Designing a minibinder against a phosphohistidine phosphatase

The target is a phosphohistidine phosphatase from Candidatus Marinarcus aquaticus, or possibly one domain of it.

Target sequence: MMLELFLIRHAKSSWKDLTLDDFERPLNKRGKYSALFMSEKLLKKAAIPDMILCSPAKRAKATSKPFCKTLKVSNIHFDPLIYEASMHDLYTMIKQISPSHKKVFLIGHNPELNALAYELVQHQENIPTCGIVHIQFHTQLWENVTQECAKKVNFYFPKQYNDFFDYF

The binder is a helical protein of 68 residues.

Starting sequence: QRRSRASDWSRAFDELYRRLAAVGSEEDARRFRRAFRAAWDQQDDDGGAALADILDDFRQLVRRARRQ

Here is the predicted structure of the unmutated complex.
């Protein structure tokens, strides 16, 4: 009866090497920790996706690794469209997901994720790095998802948790 | 209301991106997106003056394109 989408912004990237192309910019140390930390929070919530759609940018790929490992997910697809997408392109991509996948993670970039979250569920807050907006759609087909059937279930981010600061 | 600035910036981005694409300059739209995204990735959660500067620069580009 219900489809679920988790909009996930990549973790914090490093600006230490200014000679890198944007596509190749890696995570910083905090970003690597944040991705692991948030993957463990999702495990505690039993939020195990059927598929992960991920930007192929280095920082997004690196963010996905602890999600795949912690949640034991092998069904991950790297789609260059997510790196180049407008909000509208992401919305179109979501409508094309196979109905065999009920719970999907989308790992992408701001400002496009902020815009999409606003479009779907009127989420006004910034999605910080490694922040997660959890959306449910009251429909059985991704092609029918719209703001009219969407509900924001929750918004998770690293600084929301006191134990995130144990590393620092 | 001032705490909802993230959605305001993201909507301003989306609106300007569509306008740049509509005037037929896909390269300018891509330049805008990359500049805005990079500025966002460097900011803490507040977003800032760099975002406003980028919006202003590309708004002027749209105005020039419309005058032709």
């Amino acid at each position: 009866m219900m489809l679920e989408l988790f909009l996930i912004r990549h973790a914090k990237s490093s600006w230490k090497d200014l000679t890198l192309d944007d596509f190749e910019r890696p995570l910083n140390k905090r970003g690597k920790y944040s991705a692991l930390f948030m993957s463990e929070k999702l495990l505690k919530k039993a939020a195990i996706p059927d598929m992960i759609l991920c930007s192929p940018a280095k920082r997004a790929k690196a963010t996905s690794k602890p999600f795949c490992k912690t949640l034991k997910v092998s069904n991950i697809h790297f789609d260059p469209l997510i790196y180049e997408a407008s909000m509208h392109d992401l919305y179109t991509m979501i409508k094309q997901i196979s109905p065999s996948h009920k719970k999907v993670f989308l790992i992408g970039h701001n400002p496009e994720l902020n815009a999409l979250a606003y479009e779907l569920v009127q989420h006004q807050e910034n999605i910080p790095t490694c922040g997660i907006v959890h959306i449910q759609f009251h429909t059985q087909l991704w092609e029918n998802v719209t703001q009219e059937c969407a509900k924001k279930v929750n918004f998770y981010f690293p600084k929301q948790y006191n134990d995130f600061f144990d590393y620092f | 209301q001032r705490r909802s600035r993230a959605s305001d910036w993201s909507r301003a981005f989306d609106e300007l991106y569509r306008r740049l694409a509509a005037v037929g300059s896909e390269e300018d739209a891509r330049r805008f997106r990359r500049a805005f995204r990079a500025a966002w990735d460097q900011q803490d959660d507040d977003g800032g003056a760099a975002l406003a500067d980028i919006l202003d620069d590309f708004r002027q580009l749209v105005r020039r394109a419309r005058r032709q």

The site on the target includes a basic cluster (Arg9, Lys12, Arg25, Arg59), the stretches from Tyr83 to His88 and His109 to Tyr118, and a loop around Gln124 and Asn126. All structures and effects on binding described here come from computation, not experiment. Each mutant is compared with the parent sequence, the best design up to that point.

How is F13Y/R37E expected to bind relative to the parent sequence?

Result: Likely much more weakly. In the parent, binder Phe13 rests on target Pro111 and Glu112, while binder Arg37 forms a salt bridge with Glu112 and a hydrogen bond to the target's Tyr83 backbone. The mutant cannot be placed reliably. A glutamate may repel Glu112, but the two substitutions are not separated here.

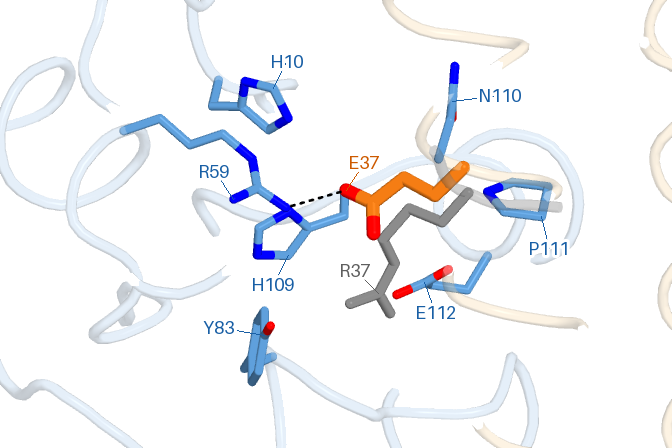
R37E near target Arg59, Tyr83 and Glu112, with the old side chain gray, the new one orange and target residues blue. These views use one predicted model apiece and draw its polar contacts as dashes; the description keeps to bonds found in a majority of the models.

Say we put A6P/Q43A into the binder. Gain, loss, or no real change in binding?

Result: A predicted loss. Binder Pro6 keeps alanine's contact with target Asn126 and adds Glu125, while loop position 43 holds no lasting contact either way. The contacts do not explain the loss, though proline could strain the first helix.

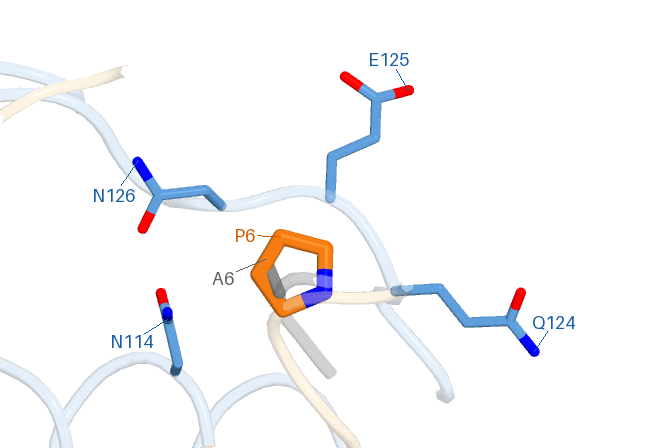
A6P beside target Gln124, Glu125 and Asn126.

Is S7D worse at binding than the parent sequence?

Result: Yes, far worse in the prediction. Binder Ser7, in the first helix, lies against target Tyr118 and Gln124, with a backbone hydrogen bond to the latter. Aspartate leaves no dependable binding arrangement, perhaps because burying a charge beside the aromatic ring is costly.

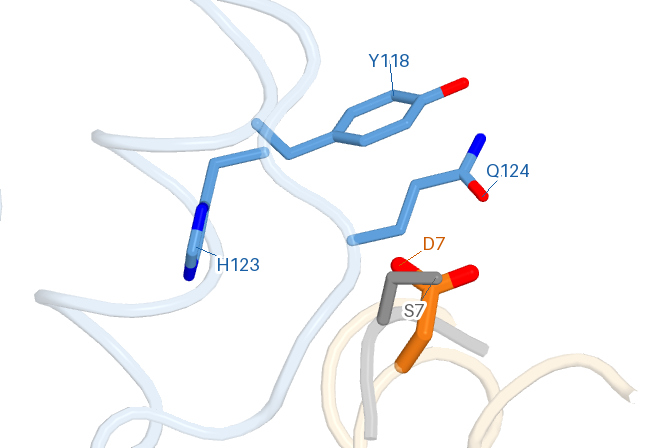
S7D with target Tyr118, His123 and Gln124.

What is the expected effect of R33Q on binding?

Result: Likely an improvement. Binder Arg33, in the second helix, hydrogen bonds to the backbone of target Glu84. Glutamine keeps that bond and adds bonds to the target's Ala85 backbone and Glu112. Its amide, both donor and acceptor, seems well suited to bridging these stretches. R33Q joins the parent sequence.

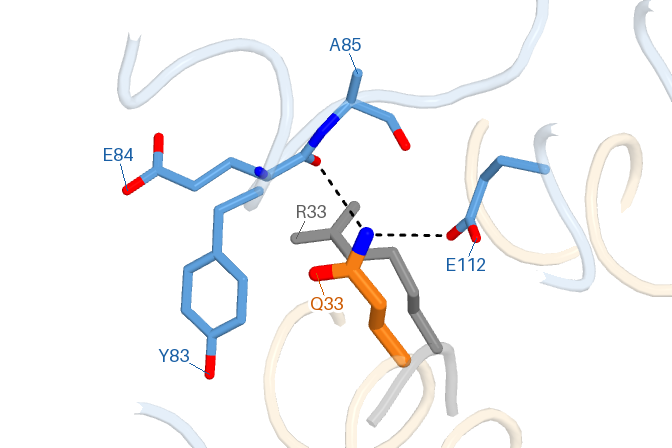
R33Q among target Glu84, Ala85 and Glu112.

Suppose the binder carries S10Y/W40Y. Does binding rise, fall or hold?

Result: It is predicted to fall. Binder Ser10 hydrogen bonds to target Asn114 and the Pro111 backbone, whereas the bulkier tyrosine only meets Ala115. Binder Tyr40 stays against target Asn110 and Pro111 and gains a backbone bond to Arg9, but loses tryptophan's bond to Asn126. Either substitution could be responsible.

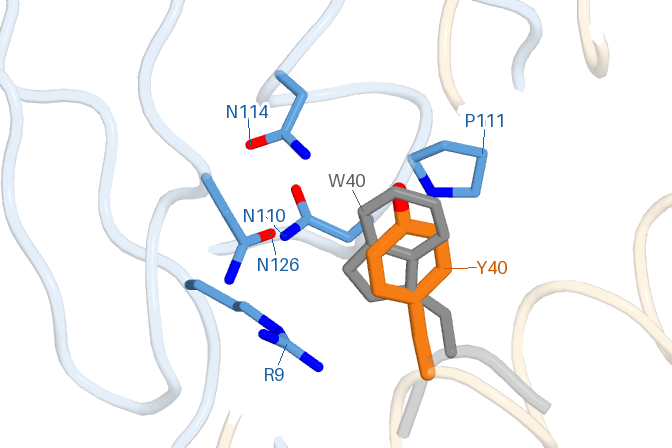
W40Y with target Arg9, Asn110, Pro111 and Asn126.

Does Q33N bind worse than the parent sequence?

Result: Yes, it is modelled as far worse. Binder Asn33 only grazes target Glu84, and glutamine's hydrogen bonds to Glu84, Ala85 and Glu112 disappear. The same amide on a side chain one carbon shorter apparently cannot reach them.

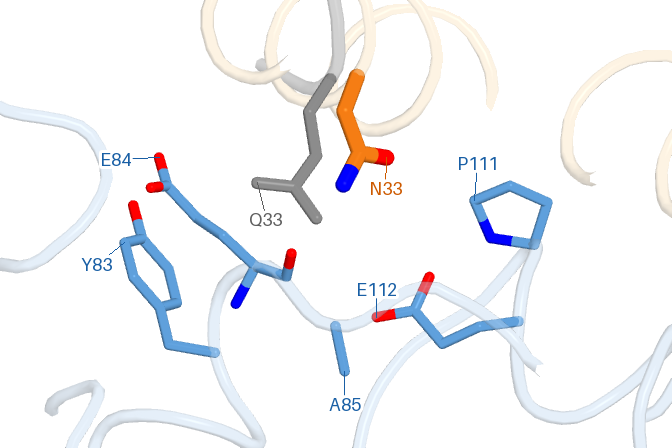
Q33N near target Glu84, Ala85 and Glu112.

How should R37V compare with the parent sequence?

Result: Binding is likely severely impaired, and no reliable complex emerges. Valine cannot supply binder Arg37's salt bridge to target Glu112 or its bond to the Tyr83 backbone. Together with the earlier glutamate mutant, this suggests that a long, positive side chain is worth having here, despite the like charge of target Arg59 nearby.

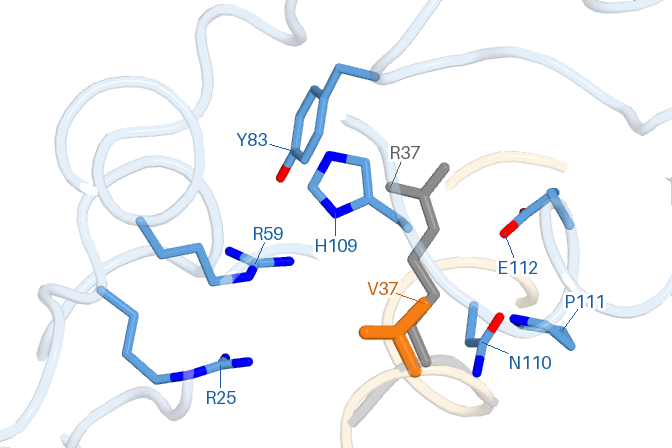
R37V laid onto the parent's pose, with target Arg59, Tyr83, His109 and Glu112.

Say we introduce S7V/D14A. Gain, loss, or no real change?

Result: A predicted gain. Binder Val7 meets target Tyr118 and Gln124 as serine did, but with more nonpolar surface. Binder Ala14 gives up aspartate's hydrogen bond to the target's Met87 backbone and just brushes Ala115. A less polar helix face may be easier to bury, though neither substitution can be credited alone. Both are carried forward.

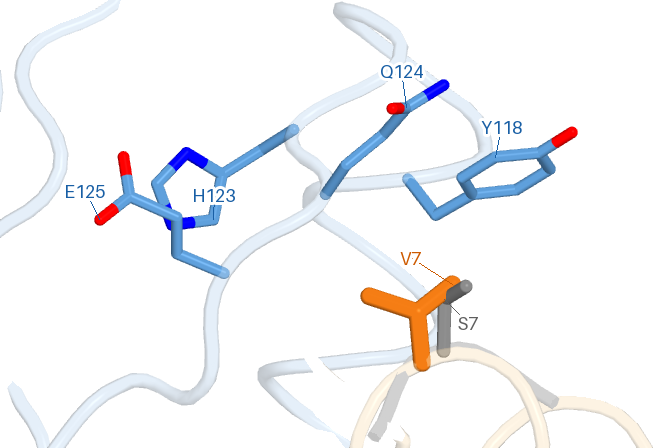
S7V against target Tyr118 and Gln124.

Is F13M/F36K a weaker binder than the parent sequence?

Result: Yes, it is predicted to be far weaker. Both binder phenylalanines lean on target Pro111, and their replacements still touch it. Binder Met13 loses contact with target Glu112, and Lys36 forms a salt bridge to that residue while Gln33 loses its bond to it. The new charge pair seemingly cannot replace aromatic cover over the proline.

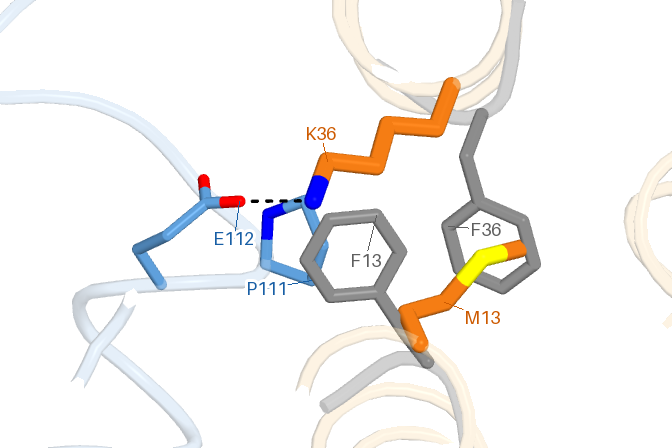
F13M/F36K around target Pro111 and Glu112.

What binding outcome is expected for S4K/R34E?

Result: Likely a large loss. In the binder's opening loop, Lys4 drops serine's contact with target Glu125. Binder Arg34 lies against target Tyr83 and pairs with Glu84, whereas glutamate abandons both and sits by Asp22. An acid among acids is a plausible cause, though position 4 may contribute.

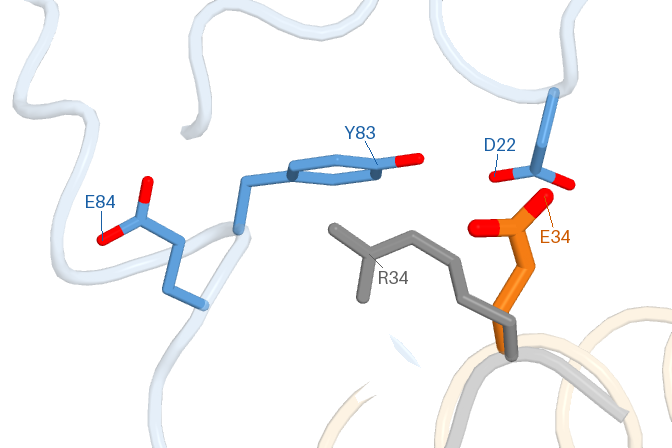
R34E with target Asp22, Tyr83 and Glu84.

Suppose we make F13S/W40F. Does binding rise, fall or hold?

Result: It falls sharply in the prediction. Binder Ser13 keeps target Pro111 but trades Glu112 for Asn114 and Ala115. Binder Phe40 retains target Asn110 and Pro111, exchanging the Asn126 bond for a backbone bond to Arg9. The binder shifts, pulling its Val7 off target Tyr118, perhaps because the ring at position 13 helps to seat it.

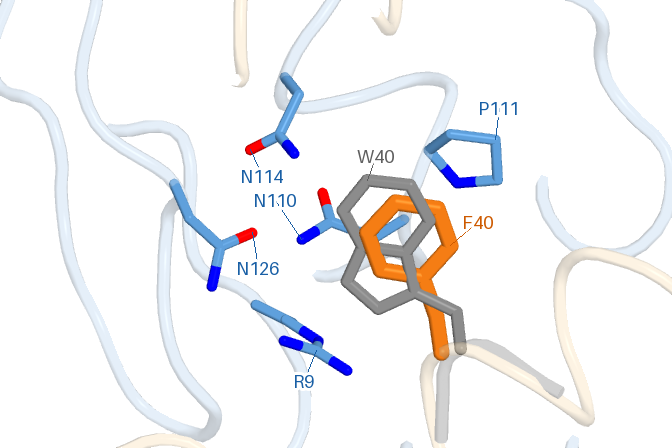
W40F beside target Arg9, Asn110, Pro111 and Asn126.

Is F13Y/D44G worse at binding than the parent sequence?

Result: No, they are predicted to be comparable. Binder Tyr13 preserves the ring's contacts with target Pro111 and Glu112 and adds a hydrogen bond to Glu112, while some contacts elsewhere lapse. Loop position 44 stays unengaged. This tolerance points to R37E as the likelier problem in the first mutant. The parent sequence is retained.

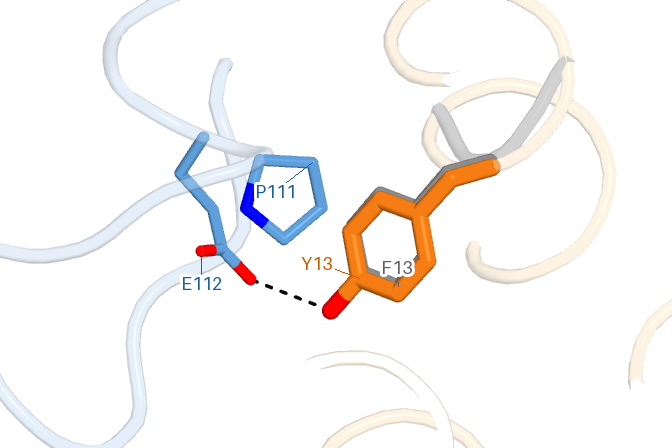
F13Y next to target Pro111 and Glu112.

How is R30E/D45N expected to affect binding?

Result: Binding is likely impaired. Binder Arg30 forms a salt bridge with target Glu84, whereas glutamate, which would repel it, finds no stable partner. Binder Asn45 gains a loop contact with target Asn126. The broken charge pair is the more obvious explanation, but is not tested alone.

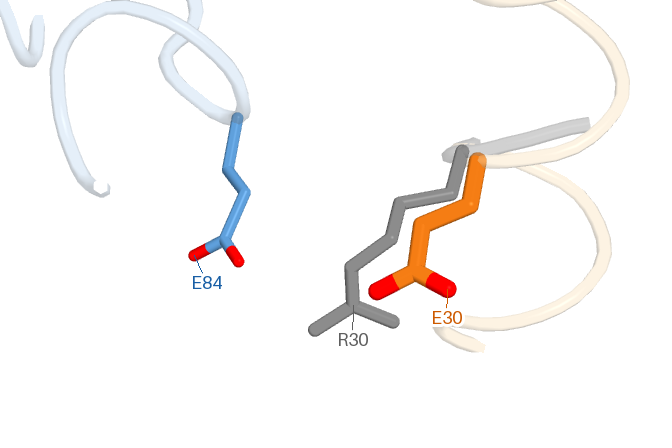
R30E and target Glu84.

Say the binder receives R11Q/Q33K. Gain, loss, or no real change?

Result: A large predicted loss, with no trustworthy placement. The pair removes binder Arg11, which lies against target Tyr118, and the amide of binder Gln33. Lysine cannot accept hydrogen bonds as glutamine can. Yet arginine at 33 allowed a modelled complex at the start, so positive charge alone is an unlikely cause, and position 11 may matter too.

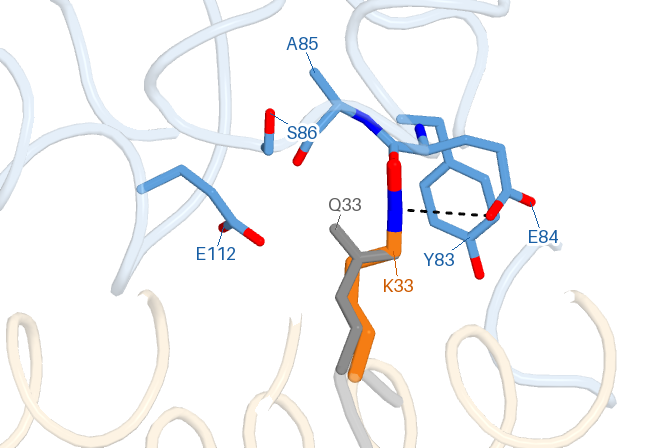
Q33K near target Glu84, Ala85 and Glu112.

Does W40F/Q42R bind worse than the parent sequence?

Result: No, it is predicted to bind better. Binder Phe40 again covers target Asn110 and Pro111, swapping the Asn126 bond for a backbone bond to Arg9. Binder Arg42 keeps glutamine's contact with target Trp15, where a cation could interact favorably with the ring. Credit cannot be divided, but F13S now looks the likelier cause of the F13S/W40F loss. W40F/Q42R enters the parent sequence.

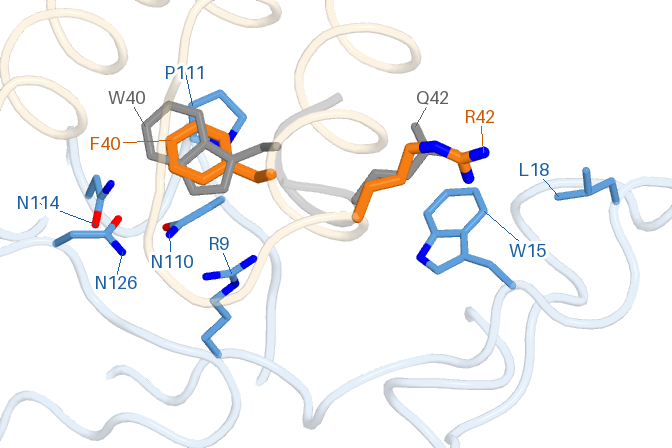
W40F/Q42R with target Arg9, Trp15, Asn110 and Pro111.

How is R11H/R30M expected to fare against the parent sequence?

Result: Likely far worse. Binder His11 still touches target Tyr118, although binder Val7 slips off that ring. Binder Met30 loses arginine's salt bridge to target Glu84. Both mutants at position 30 thus lose that bridge and predicted binding, though each carries another substitution.

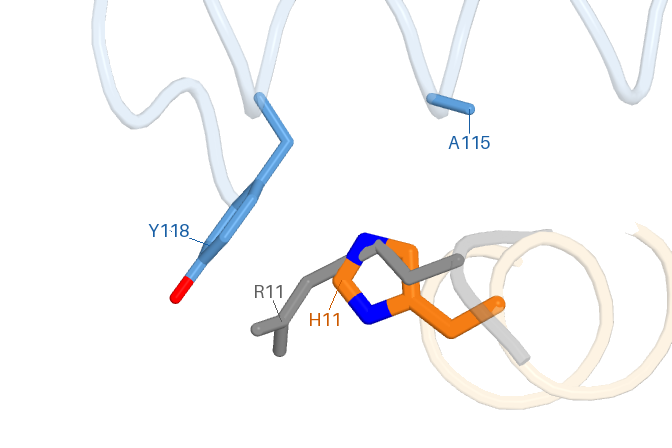
R11H with target Ala115 and Tyr118.

Suppose we try Q1L/E26L. Does binding rise, fall or hold?

Result: No real change is predicted. Binder Gln1 only skims target Gln124 and Glu125, and leucine loses that faint contact. Position 26, in the second helix, does not engage the target with either side chain. Both seem peripheral, and the parent sequence stands.

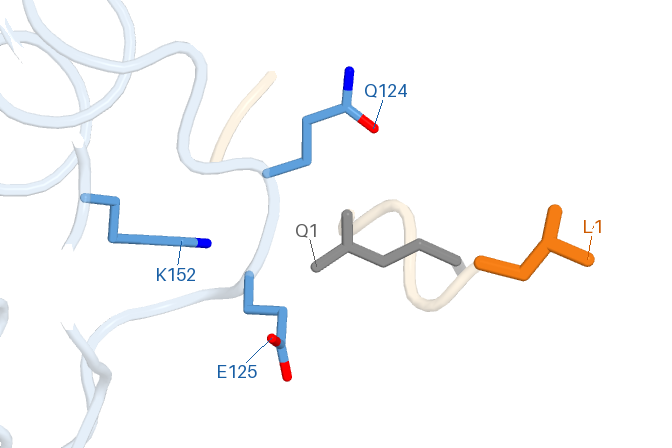
Q1L near target Gln124 and Glu125.

Is A6S/R11K a weaker binder than the parent sequence?

Result: Yes, far weaker as computed. Binder Ser6 still meets target Asn126 and binder Lys11 still meets Tyr118, so these contacts explain little, although binder Ser4 loses its hold on target Gln124 and Glu125. Arginine's flat guanidinium group may suit the tyrosine better than glutamine, histidine or lysine does, but position 11 is never changed alone.

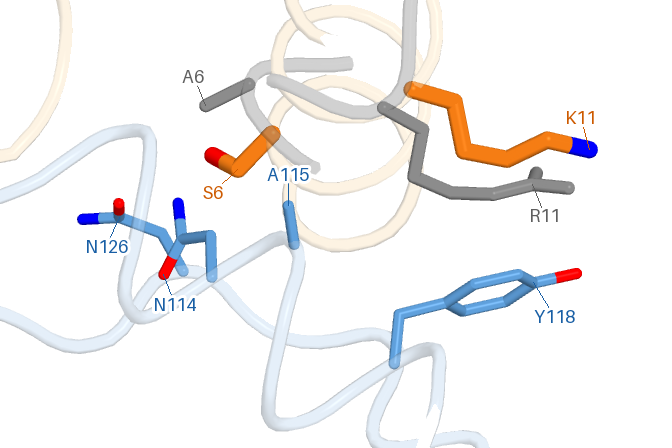
A6S/R11K with target Tyr118 and Asn126.

What is the expected effect of R63E on binding?

Result: Likely comparable to the parent sequence, which is kept. Binder position 63 lies in the third helix, away from the target, which probably explains why reversing its charge matters little.

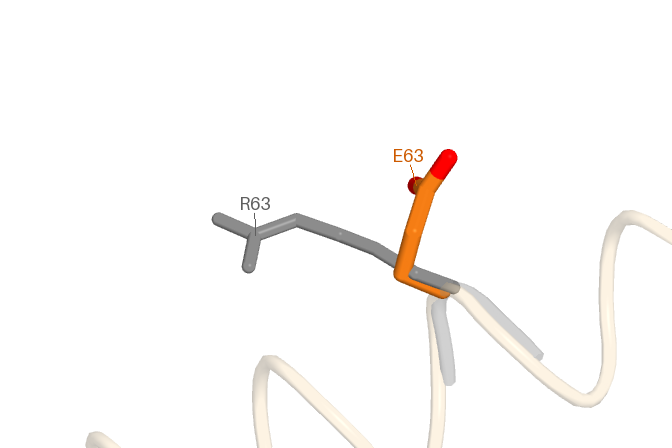
R63E, with no target residue close enough to be drawn.

The best design overall carries S7V/D14A/R33Q/W40F/Q42R. It is predicted to bind far better than the starting sequence, and its interface is modelled with confidence.

Final sequence: QRRSRAVDWSRAFAELYRRLAAVGSEEDARRFQRAFRAAFDRQDDDGGAALADILDDFRQLVRRARRQ

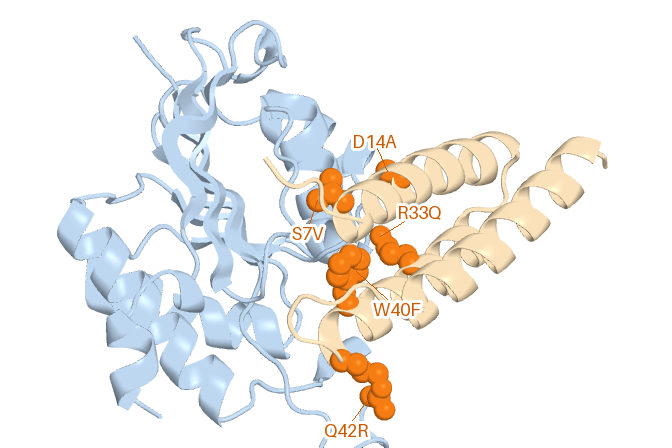
The whole final complex, with the target pale blue, the binder pale orange and side chains that differ from the start as orange spheres.

What does this target want from a binder?

The predictions favor aromatic rings at binder positions 13, 36 and 40 around target Pro111, with tyrosine tolerated at 13. The clearest support, from single substitutions, is for binder Arg37 pairing with target Glu112 and binder Gln33 reaching Glu112 and the backbone at Ala85. Paired substitutions suggest keeping binder Arg30 and Arg34 by target Glu84 and Tyr83, and binder Arg42 over target Trp15. Binder Asp41 forms salt bridges with the target's basic cluster, but is never varied.

Along the binder's first helix, the favored pattern is alanine at 6 and 14, a small uncharged residue such as valine at 7, serine at 10 to bond with target Asn114, and arginine at 11 against target Tyr118. The predictions argue against aspartate at 7, acids at 30, 34 or 37, shortening Gln33 or Arg37, and removing the rings at 13 and 36. Binder positions 1, 26, 44 and 63 appear more forgiving.